# Fitting a beta-sheet minibinder to an EthD family reductase

This site on a bacterial EthD family reductase poses a mixed chemical problem. A helical stretch presents hydrophobic side chains beside a lysine and a glutamine, then runs into a partly polar loop and a strand. A binder has to cover the nonpolar surface while accommodating the charged and hydrogen-bonding groups around it.

Target sequence: MIRVSVLYPASEGKKFDVDYYKNKHMKLATERLKPFGLIRTEVDKGVAGGTPGAAAPYVAACHFYFNAIADFQKGMGTHGKELIADIPNYTNIQPQIQISEIIG

The starting design, 73 residues long, faced the site with four strands.

Starting binder sequence: GITIERLDREDWVIFFIDYTDGGNNWLFVFIFNKKDPSAPPMEFLFVLDGDEPSEEILKEIEEIAEELKKEVQ

Structure prediction before any mutation:
Amino acid sequence: MIRVSVLYPASEGKKFDVDYYKNKHMKLATERLKPFGLIRTEVDKGVAGGTPGAAAPYVAACHFYFNAIADFQKGMGTHGKELIADIPNYTNIQPQIQISEIIG
Amino acid sequence: GITIERLDREDWVIFFIDYTDGGNNWLFVFIFNKKDPSAPPMEFLFVLDGDEPSEEILKEIEEIAEELKKEVQ
């Protein structure tokens, strides 16, 4: 099982529309990727950093779960234009992306 | 063959590059920041069909991206 993490770093002067992200973008992404073996999604709002009083390093994040990277690749190859084109509707933050194997 | 689609947004210009060759089908994405033209673009590669692109293909795509960057500036 793999996890695709999309993380939006907190940055001064940047915008992030949490309601659109949760209710529009992630709903769209889930619907489009489900036929390609999407197992589940998680949508996160940053609350705090790891040290006392620290702000969250990421304002928002999502996680997509697949059995294999190839499934994610085919889903994004098929629907990636629509999904990526929607990003500007909720943020101007450049996301950081990591694909992880779940080993525990 | 190569097909390029351009999408203009307030802060970004997005280029979608469909690359098909033999049994390969790749989607390359380049996102240029209009408010910081010196920043490197955000890049994605999605393999729809076939193998991952060779280093030669990646260099070809990077050269295309440099030309596209000039169109944004």

All structures and all effects on binding were computed, not measured. Each trial placed a mutation in the binder and compared the result with the parent, the best design up to that point.

## Trial 1: R9K

Binder Arg9, in a loop, rested against target Pro88. Changing it to lysine left predicted binding essentially unchanged, and the starting design remained the parent. Lysine kept the proline contact, suggesting that either long, basic side chain could serve.

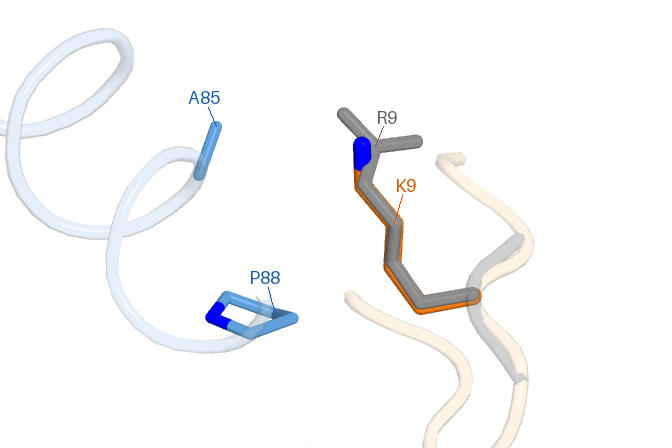
R9K near target Ala85 and Pro88, with the old side chain gray, the new one orange and target residues blue. These views use one predicted model apiece and draw its polar contacts as dashes; some don't hold up in repeat predictions, and the text doesn't count them.

## Trial 2: F16L

On the binder's second strand, Phe16 lay across target Lys81 and Ile84. The modelled interface deteriorated sharply with leucine, which was not kept. Leu16 reached only Lys81, and binder Trp12 lost target Ile87 and Ile93. The broad ring was probably needed to span the lysine's hydrocarbon stem and the neighboring isoleucine.

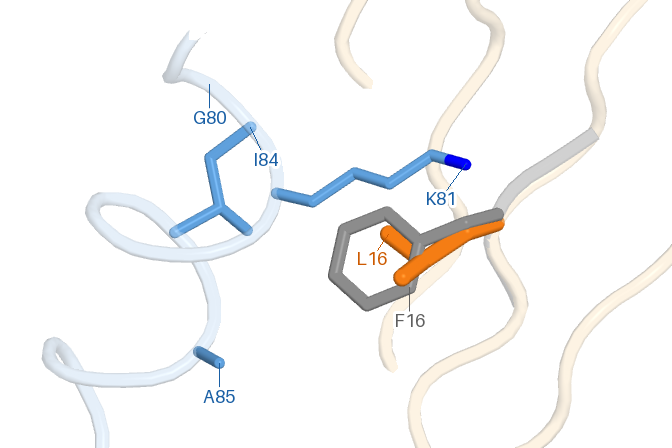
F16L beside target Gly80, Lys81, Ile84 and Ala85.

## Trial 3: L7F

Leu7, on the binder's first strand, touched target Ala85. Phenylalanine was strongly disfavored by the calculation and set aside. The ring found no consistent contact with the target, perhaps because it could not settle into the space that leucine occupied.

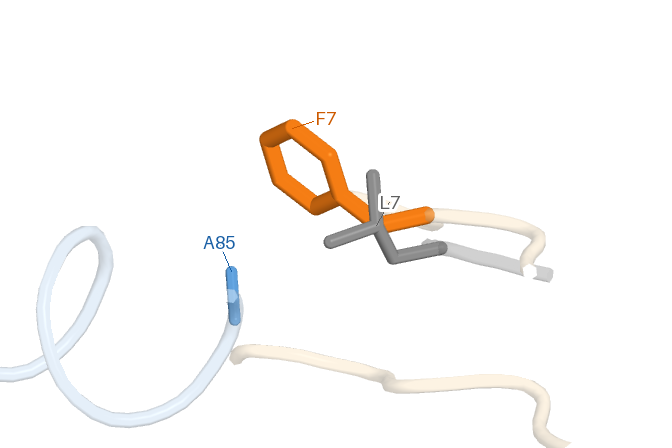
L7F near target Ala85.

## Trial 4: L27I

Binder Leu27, on the third strand, leaned against target Lys81. Isoleucine was predicted to be neutral, so the parent stood. Ile27 only grazed the lysine, and the binder repositioned. Its Arg9, Asp11 and Trp12 gave up contacts, while Ile14, Ile31 and Met42 gained target Ala85, Pro88 and Asn92, respectively. The two arrangements appeared comparably good.

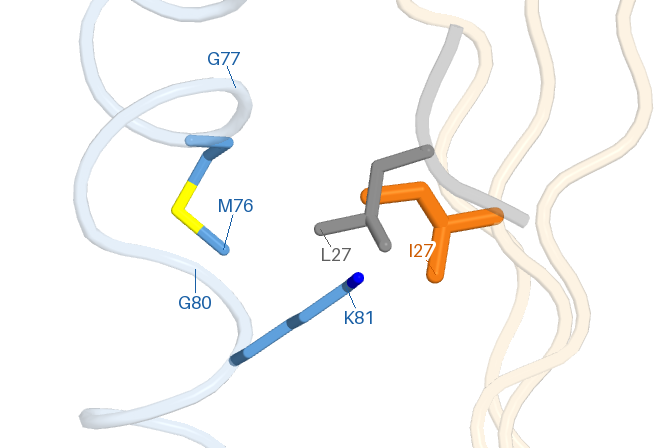
L27I with target Met76, Gly77, Gly80 and Lys81.

## Trial 5: M42E

Met42, on the binder's fourth strand, lay against target Gln94 and Pro95. Predicted affinity was far lower with glutamate, and the mutation was dropped. The binder moved, and Glu42 formed a salt bridge with target Lys14. That ion pair apparently could not replace methionine's nonpolar packing against the loop.

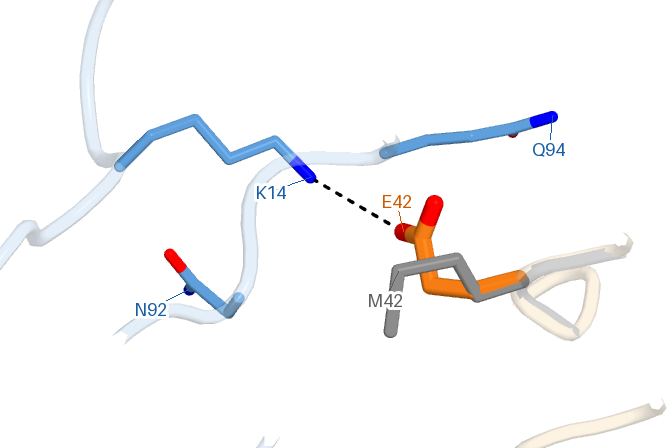
M42E with target Lys14, Asn92 and Gln94, the old binder superimposed on the new pose.

## Trial 6: E5F

Binder Glu5, on the first strand, formed a salt bridge with target Lys81. Substituting phenylalanine reduced predicted binding, so glutamate stayed. The ring did touch the lysine but could not complement its charge, a likely reason for the decline. Binder Asp11 also lost contact with target Asn92.

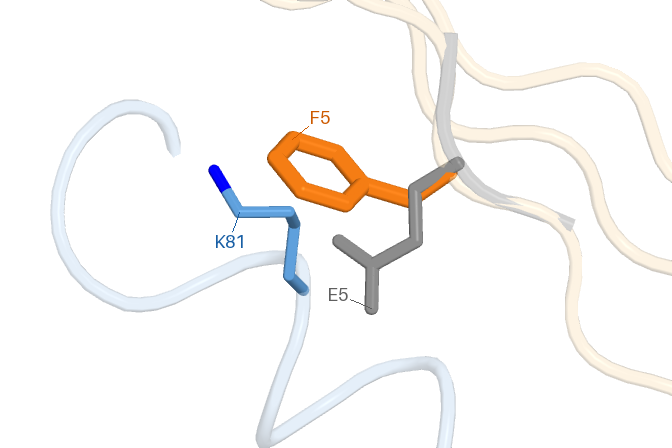
E5F beside target Lys81.

## Trial 7: V47S

The backbone of binder Val47, on the fourth strand, hydrogen-bonded to target Gln73. Serine made little difference to the modelled interface and was not adopted. The hydrogen bond survived, as might be expected when the main chain supplies it, and binder Leu27 picked up target Gly80.

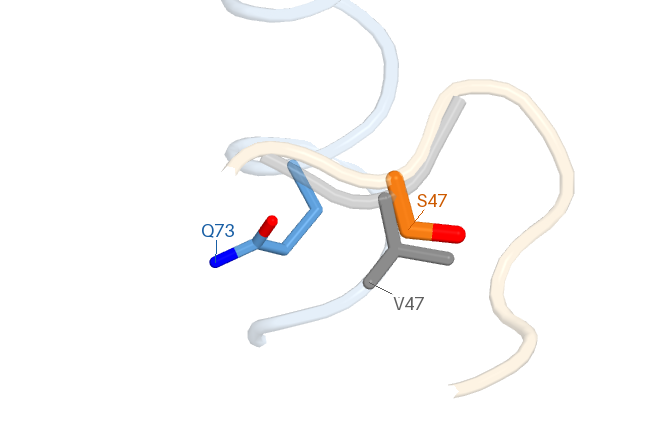
V47S next to target Gln73.

## Trial 8: M42K

Here lysine replaced binder Met42, the residue that contacted target Gln94 and Pro95. The mutation was predicted to be severely deleterious and was discarded. The calculation could not place this binder with confidence, so no new contacts could be trusted. Together with M42E, the result suggested that this position tolerated neither sign of charge.

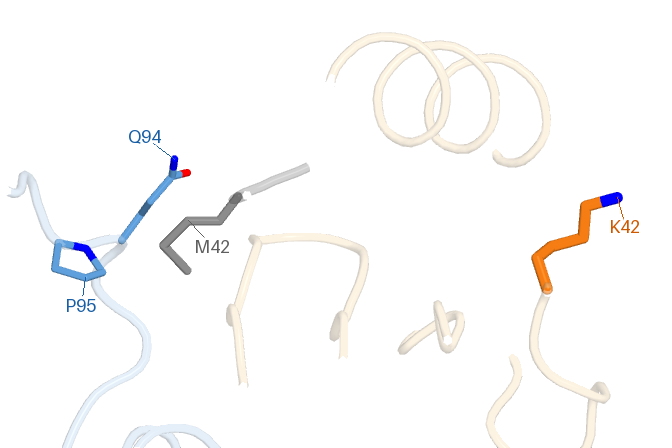
M42K near target Gln94 and Pro95, the variant superimposed on the earlier design's pose.

## Trial 9: F46G

Phe46, on the binder's fourth strand, nestled among target Phe72, Met76 and Ile84. With glycine, predicted affinity was lower, and the parent was retained. Gly46 merely brushed target Gln73, Met76 and Gly77, while binder Val47 now bonded to the backbone of Gln73. Removing the ring presumably left the hydrophobic patch poorly covered.

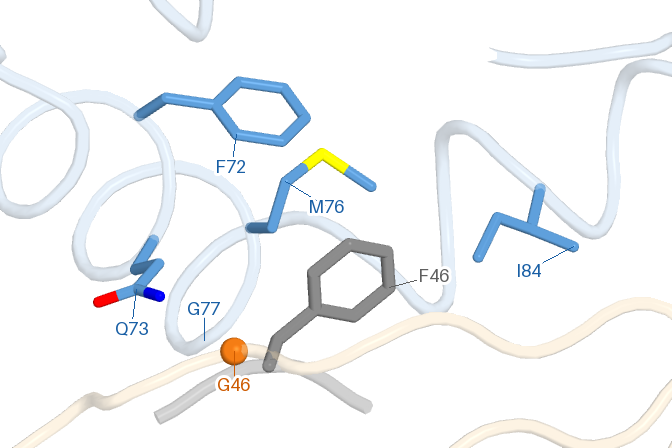
F46G among target Phe72, Gln73, Met76, Gly77 and Ile84.

## Trial 10: L48Y

Further along that strand, binder Leu48 met target Lys74 and Gly77. Predicted binding was greatly reduced by tyrosine, which went no further. The binder shifted, leaving Tyr48 without a lasting target contact. A glycine lets a partner approach a helix closely, and the long, rigid ring may have been unable to fit there.

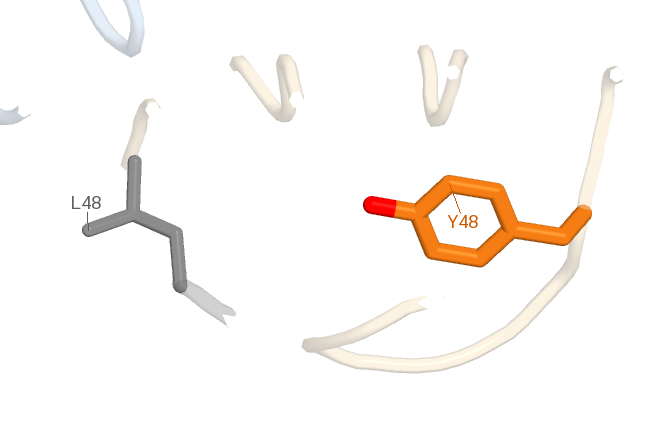
L48Y, the old binder superimposed on the new pose, with no target residue close enough to draw.

## Trial 11: F44Y

Binder Phe44, also on the fourth strand, contacted target Ile97. The calculation neither favored nor disfavored tyrosine, and the parent stayed the same. The ring still met Ile97, and the added hydroxyl gained no hydrogen bond to the target, which could explain the indifference.

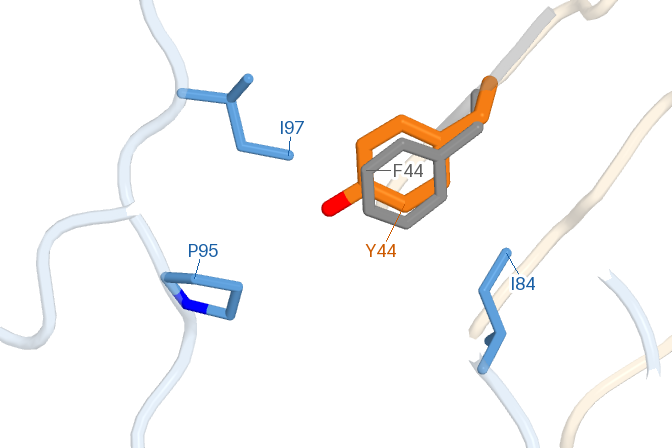
F44Y with target Ile84, Pro95 and Ile97.

## Trial 12: F44L

Leucine was next tried in place of binder Phe44, the ring lying against target Ile97. The modelled interface improved, and F44L became the parent. Leu44 made only glancing contact with target Ile84 and Ile97, so the contacts did not explain the gain. A smaller side chain may have let the sheet seat more comfortably than either aromatic did.

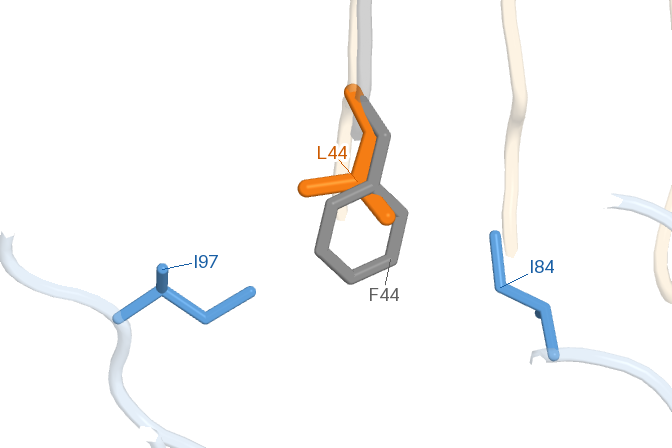
F44L near target Ile84 and Ile97.

## Trial 13: I14W

In the F44L parent, binder Ile14 on the second strand touched target Ile84. Tryptophan lowered predicted affinity substantially and was rejected. It lay against target Ala85 and Pro88 instead, and the binder moved, losing contacts from Leu7, Arg9 and Asp11 while gaining others along its fourth strand. The indole was probably too bulky for this part of the sheet.

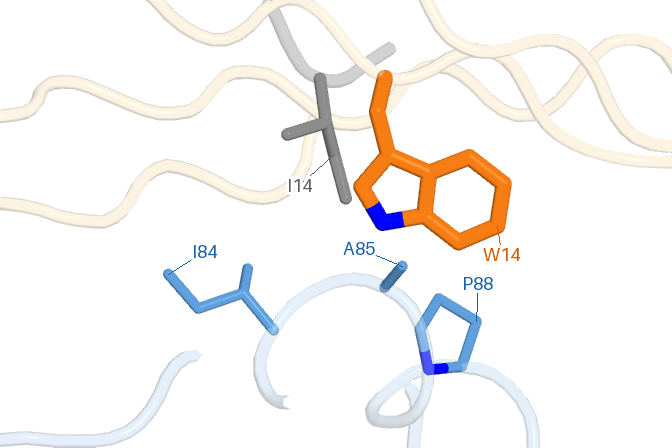
I14W with target Ile84, Ala85 and Pro88.

## Trial 14: D11Q

Binder Asp11, in a loop, sat against target Asn92. Glutamine caused a large deterioration in the modelled interface, so F44L remained the parent. Gln11 still touched Asn92, and the contacts offered no explanation. Aspartate often stabilizes tight turns, so the cost may have arisen within the binder.

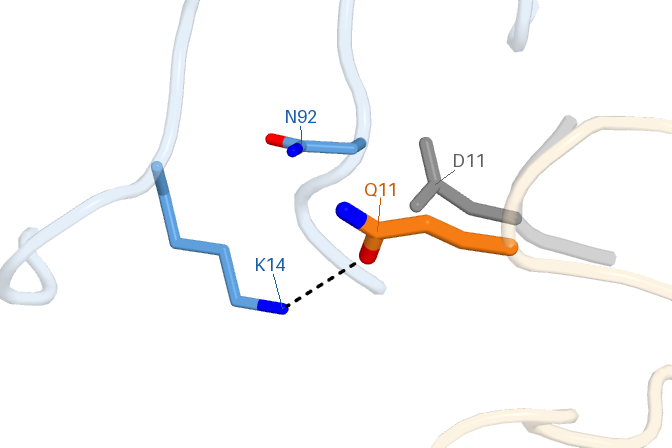
D11Q near target Lys14 and Asn92.

## Trial 15: E5N

Binder Glu5, still paired with target Lys81, was changed to asparagine. This was predicted to be deleterious and was not carried forward. The shorter, neutral side chain held no regular contact with the target. Since both phenylalanine and asparagine fell short, the salt bridge itself seemed to matter.

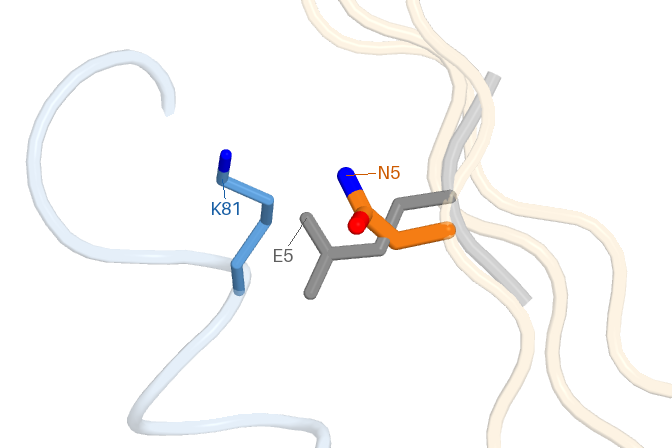
E5N beside target Lys81.

## Trial 16: W12N

Trp12, on the binder's second strand, spread over target Ile87, Pro88, Asn92 and Ile93. Predicted affinity was higher with asparagine, making F44L+W12N the parent. Asn12 touched only Pro88, and the binder settled differently. Its Ile14, Ile31 and Met42 gained target Ala85, Pro88 and Ile87, respectively, while earlier contacts from Leu7, Arg9 and Asp11 were lost.

Removing the indole may have let the sheet's other hydrophobic residues fit better. A similar rearrangement had accompanied L27I without predicted benefit, however, so movement alone was not a sufficient explanation.

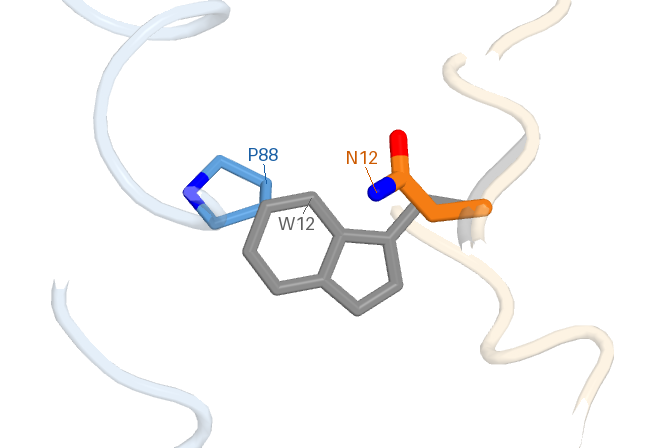
W12N beside target Pro88, the old binder superimposed on the new pose.

## Trial 17: E43D

In this parent, the backbone of binder Glu43 on the fourth strand hydrogen-bonded to target Gln94. Predicted binding was about the same with aspartate, which was not taken up. Asp43 preserved that bond and added another to Gln94. The extra bond may have done little more than replace one to water.

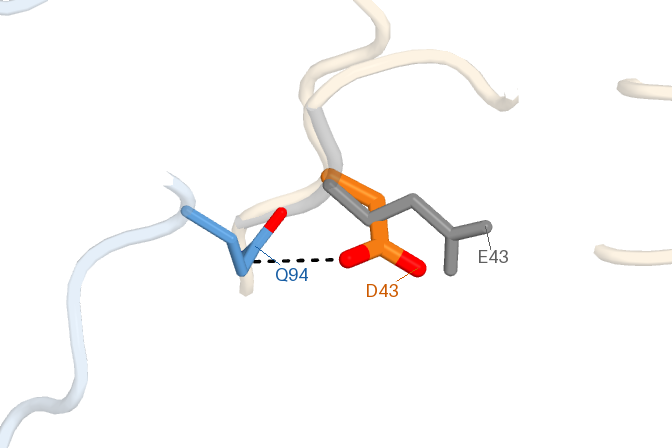
E43D next to target Gln94.

## Trial 18: I31L

Binder Ile31, on the third strand, rested against target Pro88. The exchange for leucine was computed to be neutral, leaving the parent in place. Leu31 maintained the contact, suggesting that the proline accepted either branching pattern.

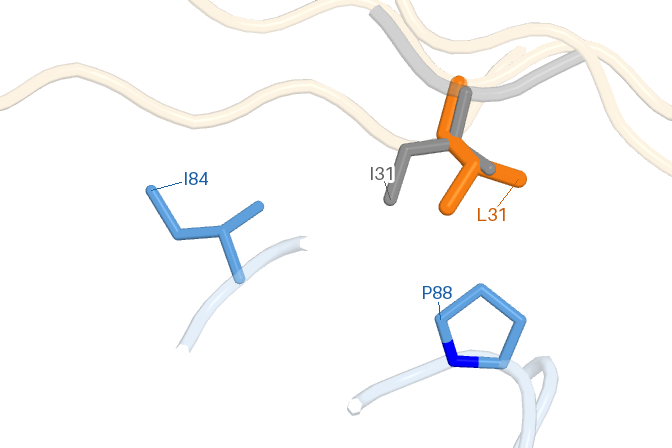
I31L with target Ile84 and Pro88.

## Trial 19: L27R

Arginine replaced binder Leu27, which lay alongside target Lys81. Predicted affinity hardly moved, and leucine was retained. Arg27 kept the lysine contact and hydrogen-bonded to the backbone of target Met76, but it also brought positive charge close to Lys81. These effects may have cancelled at a position that had already tolerated isoleucine.

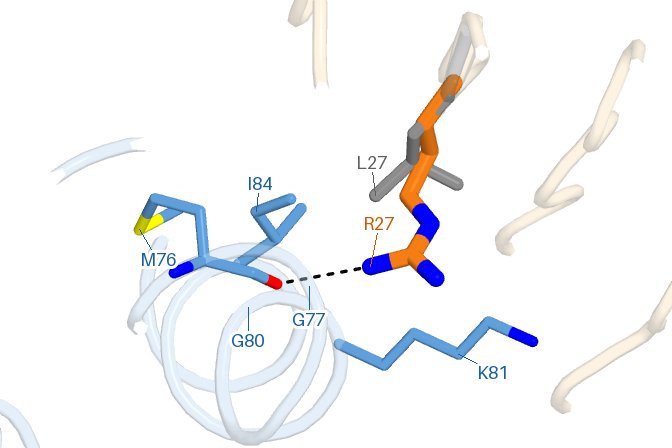
L27R among target Met76, Gly77, Gly80, Lys81 and Ile84.

## The resulting design

The best design overall was F44L+W12N. It was strongly favored over the starting design by the calculation, and its interface was predicted with confidence.

Final binder sequence: GITIERLDREDNVIFFIDYTDGGNNWLFVFIFNKKDPSAPPMELLFVLDGDEPSEEILKEIEEIAEELKKEVQ

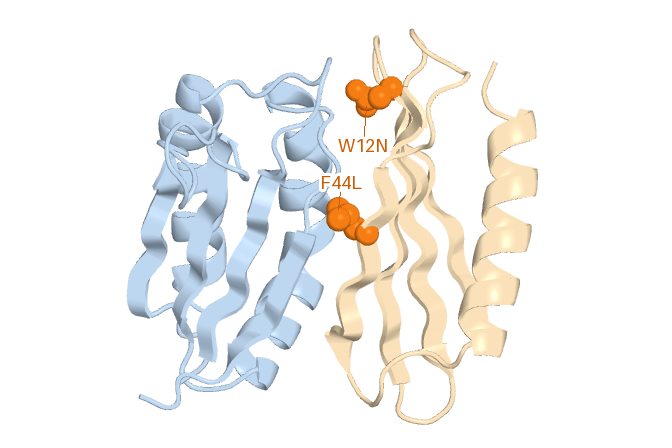
The final complex, with the target pale blue, the binder pale orange and the side chains that differ from the start as orange spheres.

## What this target wants

The predictions favored hydrophobic coverage centered on target Ile84, with aromatic rings at binder positions 16 and 46. In the final model, Phe16 spanned target Lys81 and Ile84, while Phe46 met target Phe72, Met76, Ile84 and Ile97. Binder position 42 suited a flexible, uncharged methionine against target Ile87, Asn92 and Pro95.

Target Lys81 was best served by acidic partners. Binder Glu5 and Asp18 both formed salt bridges to it, although only Glu5 was tested. Binder positions 43 and 47 bonded through their backbones to target Gln94 and Gln73 and tolerated the side-chain changes tried, as did positions 9, 27 and 31.

Elsewhere the predictions favored modest size: asparagine at binder position 12, leucine at 44, and the original aliphatic residues at 7, 14 and 48. They argued against large rings at those last three positions, charge at 42, shrinking the rings at 16 or 46, losing the acid at 5 and replacing Asp11 with glutamine.